Interviewer: The target is COP9 signalosome complex subunit 2 from Rhabditida, possibly a single domain of it, and the binder is a minibinder of 90 residues.
Target sequence: MDLLQHFYETTLDALKDAKNERLWFKTNTKLGKLFFDLHEFGKLEKIVKQLKFSCKNEMGEEDQRKGTQLLEIYALEIQMYTEQKNNKALKSVYELATQAIHTKSAIPHPLILGTIRGNF
Starting binder sequence: GDEDDEDEDEDARERLRRFVERAEPRAKPILKAMVAIRRELREMARDNGDNEEIAERLERKQEAIEEQLEDIMDEVEKEYLRIEREGEDD

Folding the sequences together gives this model.
Amino acid sequence: MDLLQHFYETTLDALKDAKNERLWFKTNTKLGKLFFDLHEFGKLEKIVKQLKFSCKNEMGEEDQRKGTQLLEIYALEIQMYTEQKNNKALKSVYELATQAIHTKSAIPHPLILGTIRGNF
Amino acid sequence: GDEDDEDEDEDARERLRRFVERAEPRAKPILKAMVAIRRELREMARDNGDNEEIAERLERKQEAIEEQLEDIMDEVEKEYLRIEREGEDD
């Protein structure tokens, strides 16, 4: 899968130069899913940090208009922390995901819904 | 068994490799064009762009090129997920 990773990374470099935030986010999410499949969790964490930073406003707070994007990130984190058996981090992400769903602009993600159902 | 499962995995990886190899030459000129158009728009904005018609035309071209790249990325992801699902099922 080195060629697919290389394809996404080359695309991200060009998207950064073109300043295309939508495609940059989409491509990073695809790369994150690939890193999860490869069990490259250190690299996945770096992607999650970059994606979360892109969802913050000028004050450093989570941008409420980015609810759907935040749920995509939380779904990646839930998969990662579940595989790593990191129950503390998983609980924290679950609370954040519940808050994002409650704010009503976010489309519920199937993985997050499954985690909510499994906890109740 | 075991020999058939390993051969199937290698065949699936080979299919994805060939698909990505076809996708990369399609994407490279698009990526170069996206960067070039963005630089041109930035330069026009810096100079208080006197040519609004040209800037609008460049923005429409950028949108079309972005759509082409998105289509290629979606094709690559679909092929990856199809191959992954085949490996999971059997």
Everything said here about structure and binding comes from computation, and only experiments could confirm it. I'm worried Met34Leu might wreck binding. Should I be?

Designer: Yes, binding is predicted to worsen, so the parent sequence stays as it is. Met34 sits in the binder's first helix, against the target's Leu15 and Ala18. With leucine there, the model doesn't settle on a clear placement, so the new contacts can't be read. Leucine is just as greasy, so lost oiliness is not the issue. My inference is that this spot suits methionine's long, unbranched, flexible chain better than a branched one.

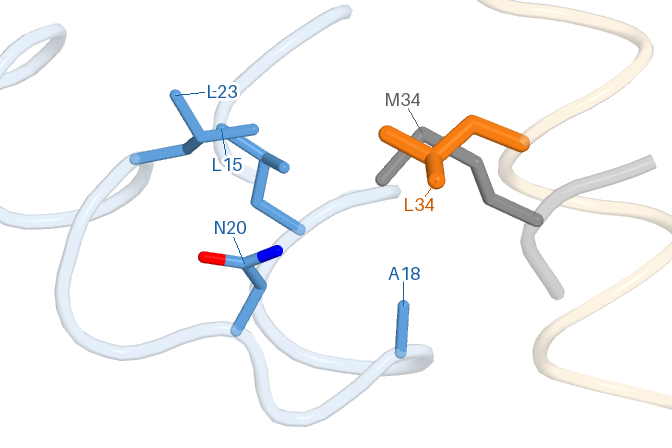
Met34Leu laid onto the earlier design's pose, with the old side chain in gray, the new one in orange, and the target's Leu15, Ala18, Asn20 and Leu23 in blue. Throughout, dashed lines are the polar contacts of just the one model drawn; the description keeps to bonds found in a majority of the models.

Interviewer: Choose one label for Leu31Val together with Glu66Arg: beneficial, detrimental, or neutral.

Designer: Detrimental, and by a large margin in the predictions. The pair is dropped. In the parent sequence, Leu31 on the first helix rests against the target's Thr11 and Ala14. Glu66 on the second helix hydrogen-bonds to the target's Asn20 and lies on its Leu23. Neither replacement gets a reliable placement. Valine is shorter than leucine, and arginine puts a positive charge near the target's own Arg22, so either change could plausibly hurt. Made together, they can't be blamed separately.

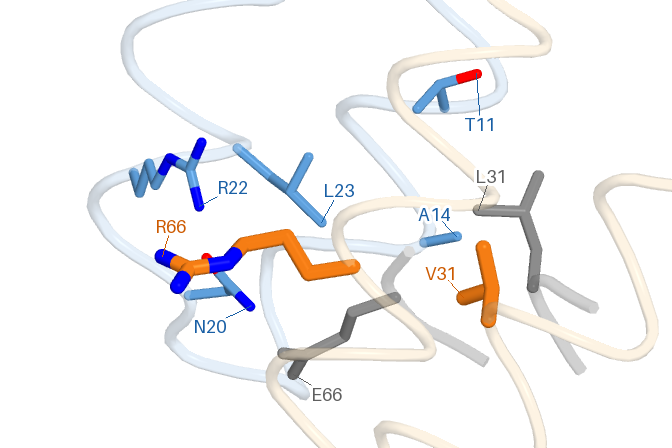
Leu31Val and Glu66Arg, shown with the target's Thr11, Ala14, Asn20, Arg22 and Leu23.

Interviewer: Is the Tyr80Gly variant likely to gain or lose affinity for the target?

Designer: Likely to lose affinity, according to the model, and the parent sequence is kept. Tyr80 is on the second helix. Its side chain touches the target's Leu4, Leu34 and Asp37, and also hydrogen-bonds to Asp37. Glycine has no side chain to do any of that, and the variant's pose is too uncertain to show what takes its place. The likely reason is simple: a large aromatic contact and a polar one vanish together.

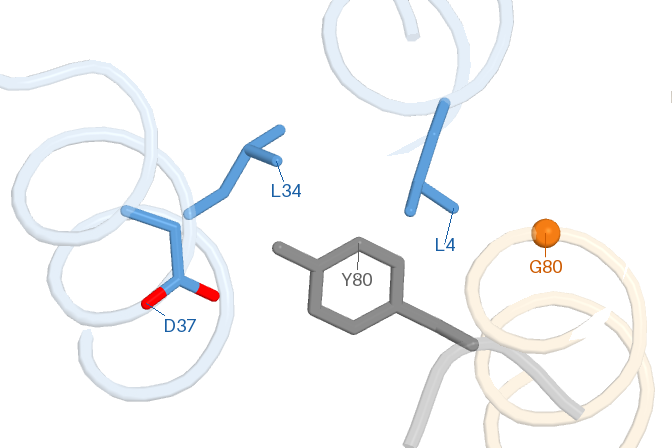
Tyr80Gly, shown with the target's Leu4, Leu34 and Asp37.

Interviewer: Would Ala27Tyr leave the binder binding the target any differently from the parent sequence?

Designer: Yes, more weakly, by prediction, so alanine stays. Ala27 is a small residue in the first helix, lying against the target's Phe7. You might hope for one aromatic ring to meet another, but the model finds no dependable arrangement for the tyrosine. I'd infer that the helix runs close to the target here, leaving little room for a bulky side chain.

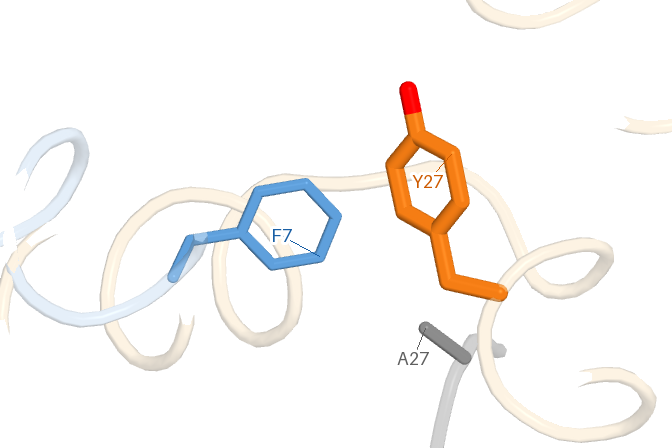
Ala27Tyr laid onto the earlier design's pose, beside the target's Phe7.

Interviewer: If we make Met34Val, do we lose affinity?

Designer: Yes, affinity is predicted to fall, and the mutation isn't carried forward. This is the methionine that sits on the target's Leu15 and Ala18. Valine is shorter as well as branched, and again the model can't place the variant with confidence. Set beside Met34Leu, it points the same way: greasiness alone doesn't seem to be enough, and methionine's reach and flexibility probably matter.

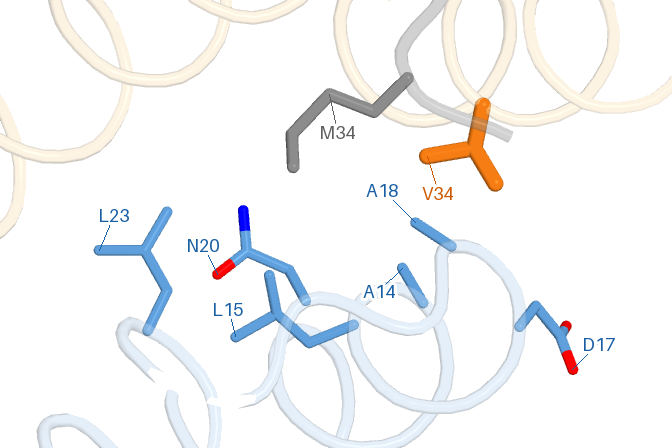
Met34Val laid onto the earlier design's pose, near the target's Ala14, Leu15, Asp17, Ala18, Asn20 and Leu23.

Interviewer: How would binding to the target shift if the binder took on Arg13Pro?

Designer: It would probably weaken, so Arg13 remains. Yet Arg13 has no lasting contact with the target, so no lost contact explains the result, and the variant's own pose is unclear. The residue does lie in the first helix, though, and proline is a well-known helix breaker. The harm may therefore come through the binder's own shape, which has to hold the other side chains in position.

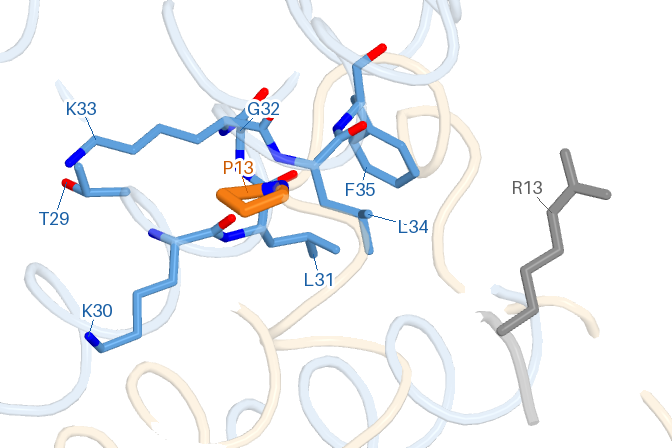
Arg13Pro laid onto the earlier design's pose, with the target's stretch from Thr29 to Phe35 drawn.

Interviewer: I'm worried Glu77Ile might wreck binding. Should I be?

Designer: Yes, it is expected to bind less well, and the parent sequence is unchanged. Glu77, on the second helix, forms salt bridges with the target's Lys30 and Lys33 and also lies along Lys30. Isoleucine carries no charge, so it can't pair with either lysine. The model gives no trustworthy pose for the variant, but losing that attraction is the natural explanation.

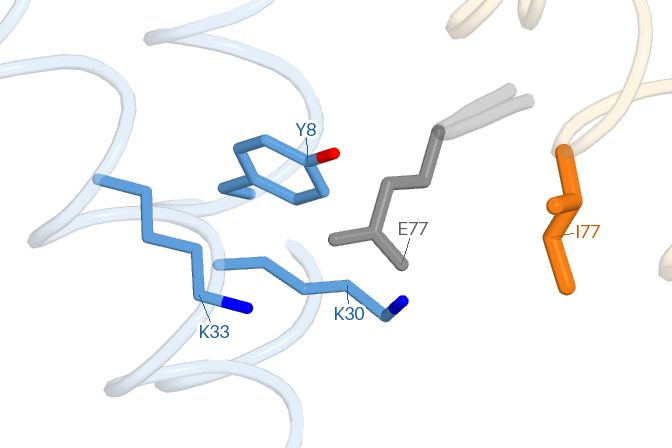
Glu77Ile laid onto the earlier design's pose, with the target's Tyr8, Lys30 and Lys33.

Interviewer: One label for Ala27Thr, please: beneficial, detrimental, or neutral?

Designer: Detrimental, as predicted, so Ala27 stays. We're back at the small residue facing the target's Phe7. Threonine is much smaller than tyrosine, but it is still bulkier than alanine and brings a polar hydroxyl towards a greasy ring. The model can't position this variant securely either. Both results fit the idea that the spot wants something very small, though that remains an inference.

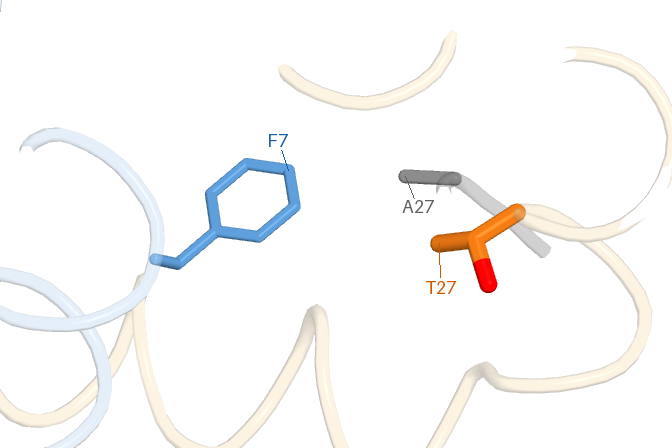
Ala27Thr laid onto the earlier design's pose, beside the target's Phe7.

Interviewer: Next, Val20Phe with Glu84Lys. Is that variant likely to gain or lose affinity?

Designer: Likely to gain affinity, and the predicted gain is large. This candidate becomes the parent sequence. Residue 20, on the first helix, touches the target's Leu3, Leu4 and Phe7 both before and after, now with a larger, aromatic side chain. Residue 84, on the second helix, was a glutamate uncomfortably near the target's Asp37. Lysine removes that repulsion, though it shows no stable contact of its own here. Nearby, Ala23 and Met73 now reach Phe7, while Glu70 loses its salt bridge with the target's Arg22. Both mutations have a plausible benefit, but nothing here separates their shares.

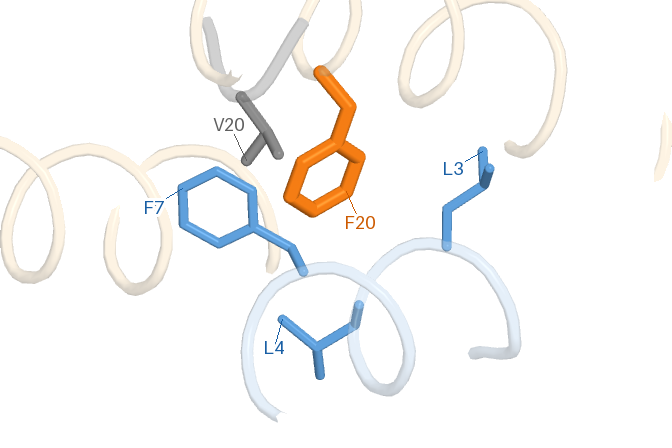
Val20Phe, shown with the target's Leu3, Leu4 and Phe7.

Interviewer: Would Ile72Val leave the binder binding the target any differently from this new parent sequence?

Designer: No, essentially no differently, in the model's estimate, and the parent sequence is retained. Ile72 is on the second helix and only grazes the target's Phe7. Valine, one carbon smaller, does the same. Some neighbors shift: Glu66 and Glu70 gain salt bridges with the target's Arg22, while Met34 swaps Leu23 for Ala18. A small trim at the edge of the contact would be expected to matter little.

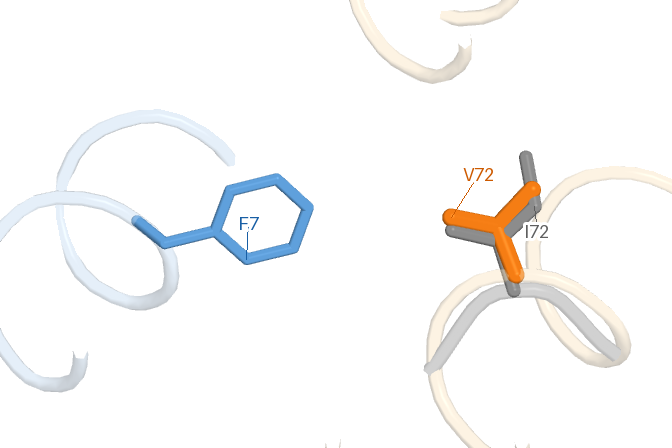
Ile72Val, shown with the target's Phe7.

Interviewer: If we make Leu31Gly, do we lose affinity?

Designer: Yes, the model has affinity falling, so leucine stays. In this parent sequence, Leu31 rests against the target's Thr11, Ala14 and Leu15. Glycine keeps only a faint touch on Ala14. Phe20 and Glu24 also lose their contact with the target's Phe7, and a new hydrogen bond from Glu24 to the target's His6 doesn't appear to compensate. The probable reason is the loss of a greasy side chain from the middle of the first helix's contact.

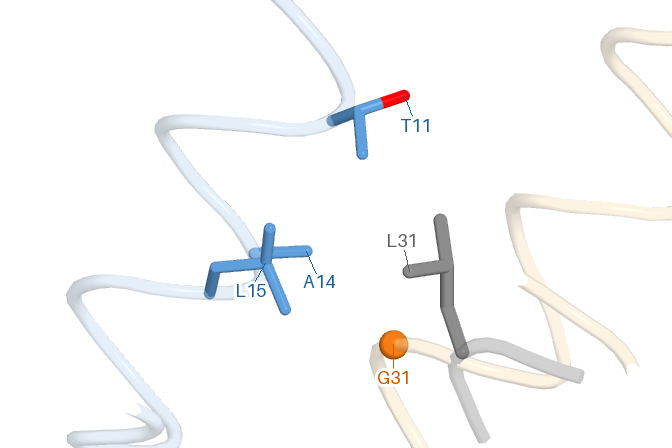
Leu31Gly, shown with the target's Thr11, Ala14 and Leu15.

Interviewer: How would binding to the target shift if the binder took on Leu81Val?

Designer: It would probably not shift, so the parent sequence carries on without it. Leu81, on the second helix, lies against the target's Leu34 and Leu38. The shorter valine only brushes Leu34. Elsewhere, Glu66 and Glu70 gain salt bridges with the target's Arg22, and Met34 lets go of Leu23. Those gains may offset the thinner greasy contact, but that is a guess.

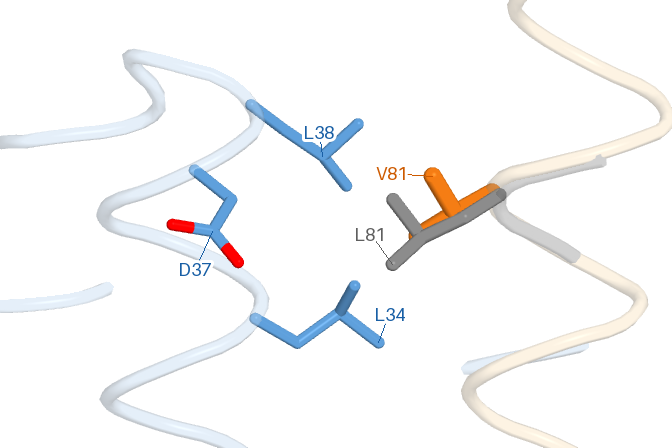
Leu81Val, shown with the target's Leu34, Asp37 and Leu38.

Interviewer: I'm worried Ala27Asp plus Val35Glu might wreck binding. Should I be?

Designer: Yes, binding is predicted to be far worse, and neither mutation is kept. Both positions are on the first helix: Ala27 against the target's Phe7, and Val35 against its Ala18. The pair puts negative charges where small, greasy side chains had been touching greasy residues, and the model can't produce a reliable pose. Burying charge without a partner is usually costly, which may be the reason. How much each mutation contributes is unknown.

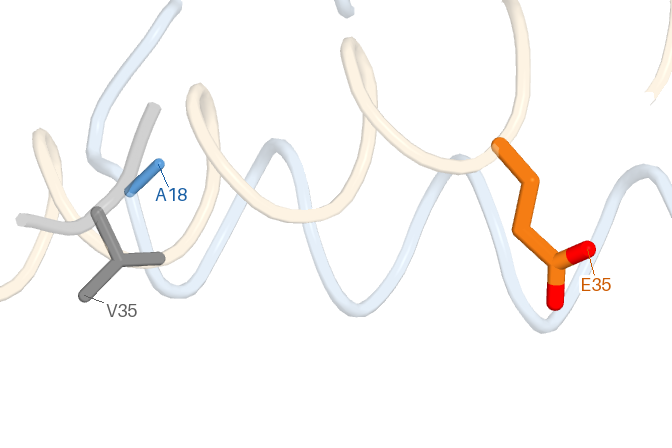
Val35Glu, from the Ala27Asp and Val35Glu pair, laid onto the earlier design's pose beside the target's Ala18.

Interviewer: Choose a label for Tyr80Asn: beneficial, detrimental, or neutral.

Designer: Detrimental, with a large predicted drop, so tyrosine stays. In this parent sequence, Tyr80 lies on the target's Leu4 and Leu38, and its side chain hydrogen-bonds to the backbone of the target's Met1. Asparagine is polar and could still hydrogen-bond, but it has no aromatic ring to cover those leucines. The new pose is unresolved. Together with Tyr80Gly, this suggests that the ring itself matters.

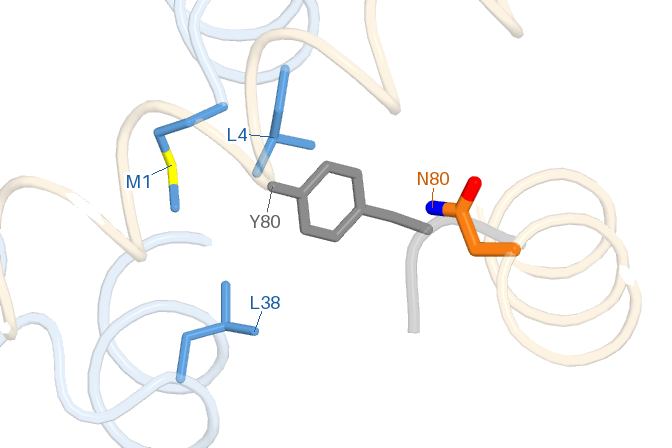
Tyr80Asn laid onto the earlier design's pose, with the target's Met1, Leu4 and Leu38.

Interviewer: Is the Phe20Ile variant likely to gain or lose affinity for the target?

Designer: Likely to gain affinity, and it becomes the new parent sequence, with Lys84 still in place. Isoleucine keeps all three of phenylalanine's contacts, with the target's Leu3, Leu4 and Phe7. Around it, Glu70 regains its salt bridge with the target's Arg22, and Val35 meets Asp17. Tyr80, however, loses its hydrogen bond to Met1. Perhaps a compact greasy chain fits this patch better than a ring. As a single mutation, it does isolate isoleucine's advantage over phenylalanine.

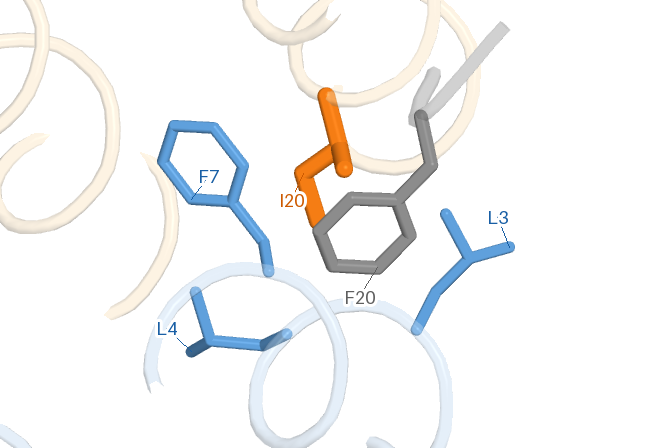
Phe20Ile, shown with the target's Leu3, Leu4 and Phe7.

Interviewer: Ile72Val again, now with Ile20 in place. Would it bind the target any differently from the parent sequence?

Designer: Yes, more weakly this time, by prediction, and it is left out. The contacts don't say why: isoleucine and valine both just graze the target's Phe7, and no other contact changes. The same mutation looked neutral when residue 20 was phenylalanine, so its effect may depend on its surroundings.

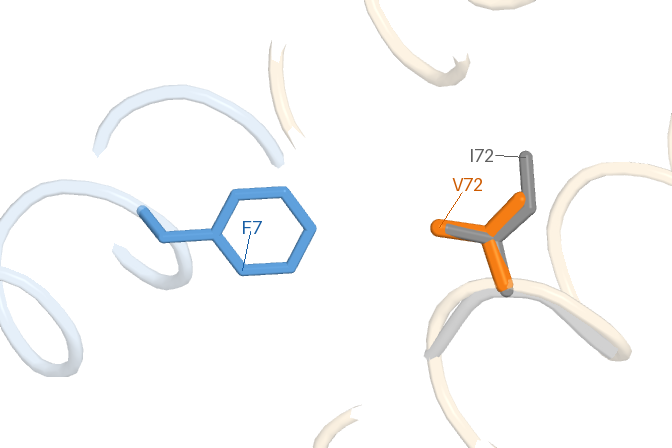
Ile72Val in the Ile20 background, shown with the target's Phe7.

Interviewer: If we make Leu16Ile and Glu24Val, do we lose affinity?

Designer: Yes, affinity is predicted to fall sharply, so both are rejected. Leu16, near the start of the first helix, has a light touch on the target's Met1, which isoleucine loses. Glu24 lies against the target's Phe7, and valine still does. Other contacts loosen, though: Ile20 leaves Phe7, Leu31 leaves Leu15, and Met73 trades Tyr8 for Lys30. That slackening may account for the drop, but the pair can't be untangled.

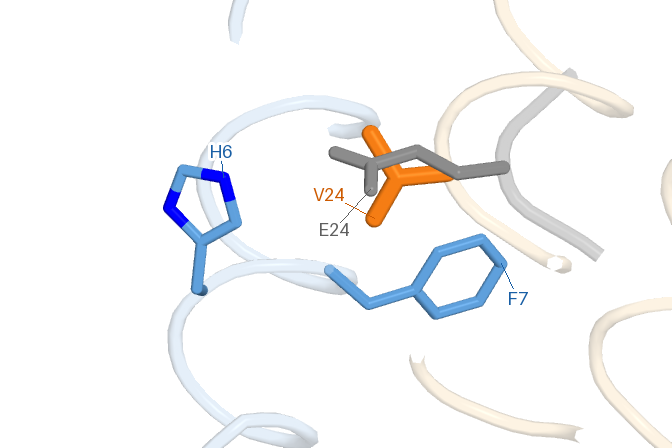
Glu24Val, from the Leu16Ile and Glu24Val pair, shown with the target's His6 and Phe7.

Interviewer: How would binding to the target shift if the binder took on Arg42Glu?

Designer: It would probably strengthen, and the mutation joins the parent sequence. Arg42, towards the end of the first helix, has only a slight contact with the target's Lys19, and both are positively charged. Glutamate reverses the binder's charge and forms a salt bridge with that lysine. Arg38 also gains a hydrogen bond from its side chain to the backbone of the target's Ala18. Turning repulsion into attraction is the likely reason.

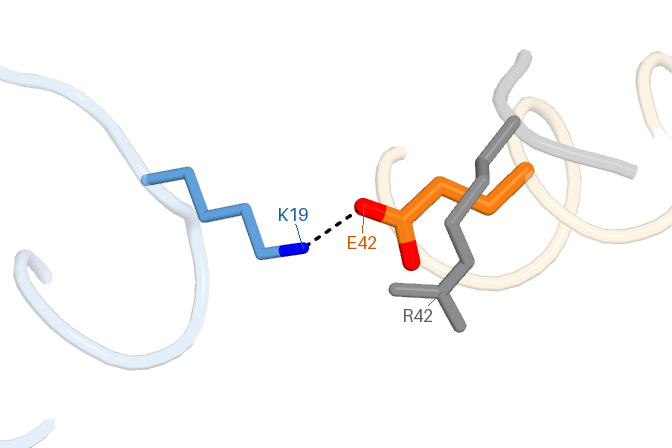
Arg42Glu, shown with the target's Lys19.

Interviewer: So which design is best overall?

Designer: The current parent sequence, which carries Ile20, Glu42 and Lys84. It is predicted to bind far more strongly than the starting design.
Best design sequence: GDEDDEDEDEDARERLRRFIERAEPRAKPILKAMVAIRRELEEMARDNGDNEEIAERLERKQEAIEEQLEDIMDEVEKEYLRIKREGEDD

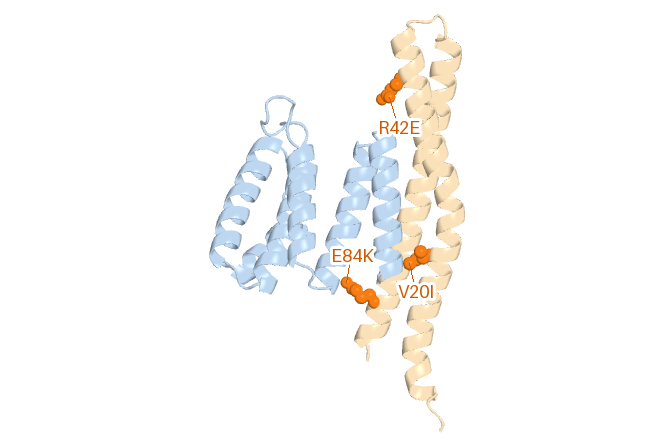
The whole complex, with the target in pale blue, the binder in pale orange, and the side chains that differ from the start as orange spheres.

Interviewer: What does this target want from a binder?

Designer: The predictions favor two helices with different jobs. The first should offer a greasy face to the target's Leu3, Leu4, Phe7, Thr11, Ala14 and Leu15. Position 20 suits isoleucine, which is favored over phenylalanine; valine was replaced only alongside Glu84Lys, so that comparison is less clean. Position 27 should stay as small as alanine. Position 31 needs a real greasy side chain, and leucine serves well. Position 34 favors methionine over leucine or valine.

The second helix should present acids to the target's Arg22, Lys26 and Lys30. Glu77 has the clearest support, since replacing it alone hurts. Glu66 was changed only as part of a pair, and Glu70 and Asp74 are supported by their contacts alone. Tyr80 should keep its aromatic ring.

Charge should also match at the edges: an acid at 42 for the target's Lys19 and, more tentatively, a lysine at 84, which pairs with Asp37 in the final model.

As for what to avoid, the predictions disfavor proline at 13, bulk at 27 and glycine at 31. Acids at 27 and 35 look bad together, as do the changes at 16 and 24, though neither pair shows which member is at fault. Position 81 seems to tolerate valine, while at 72 isoleucine is the safer choice.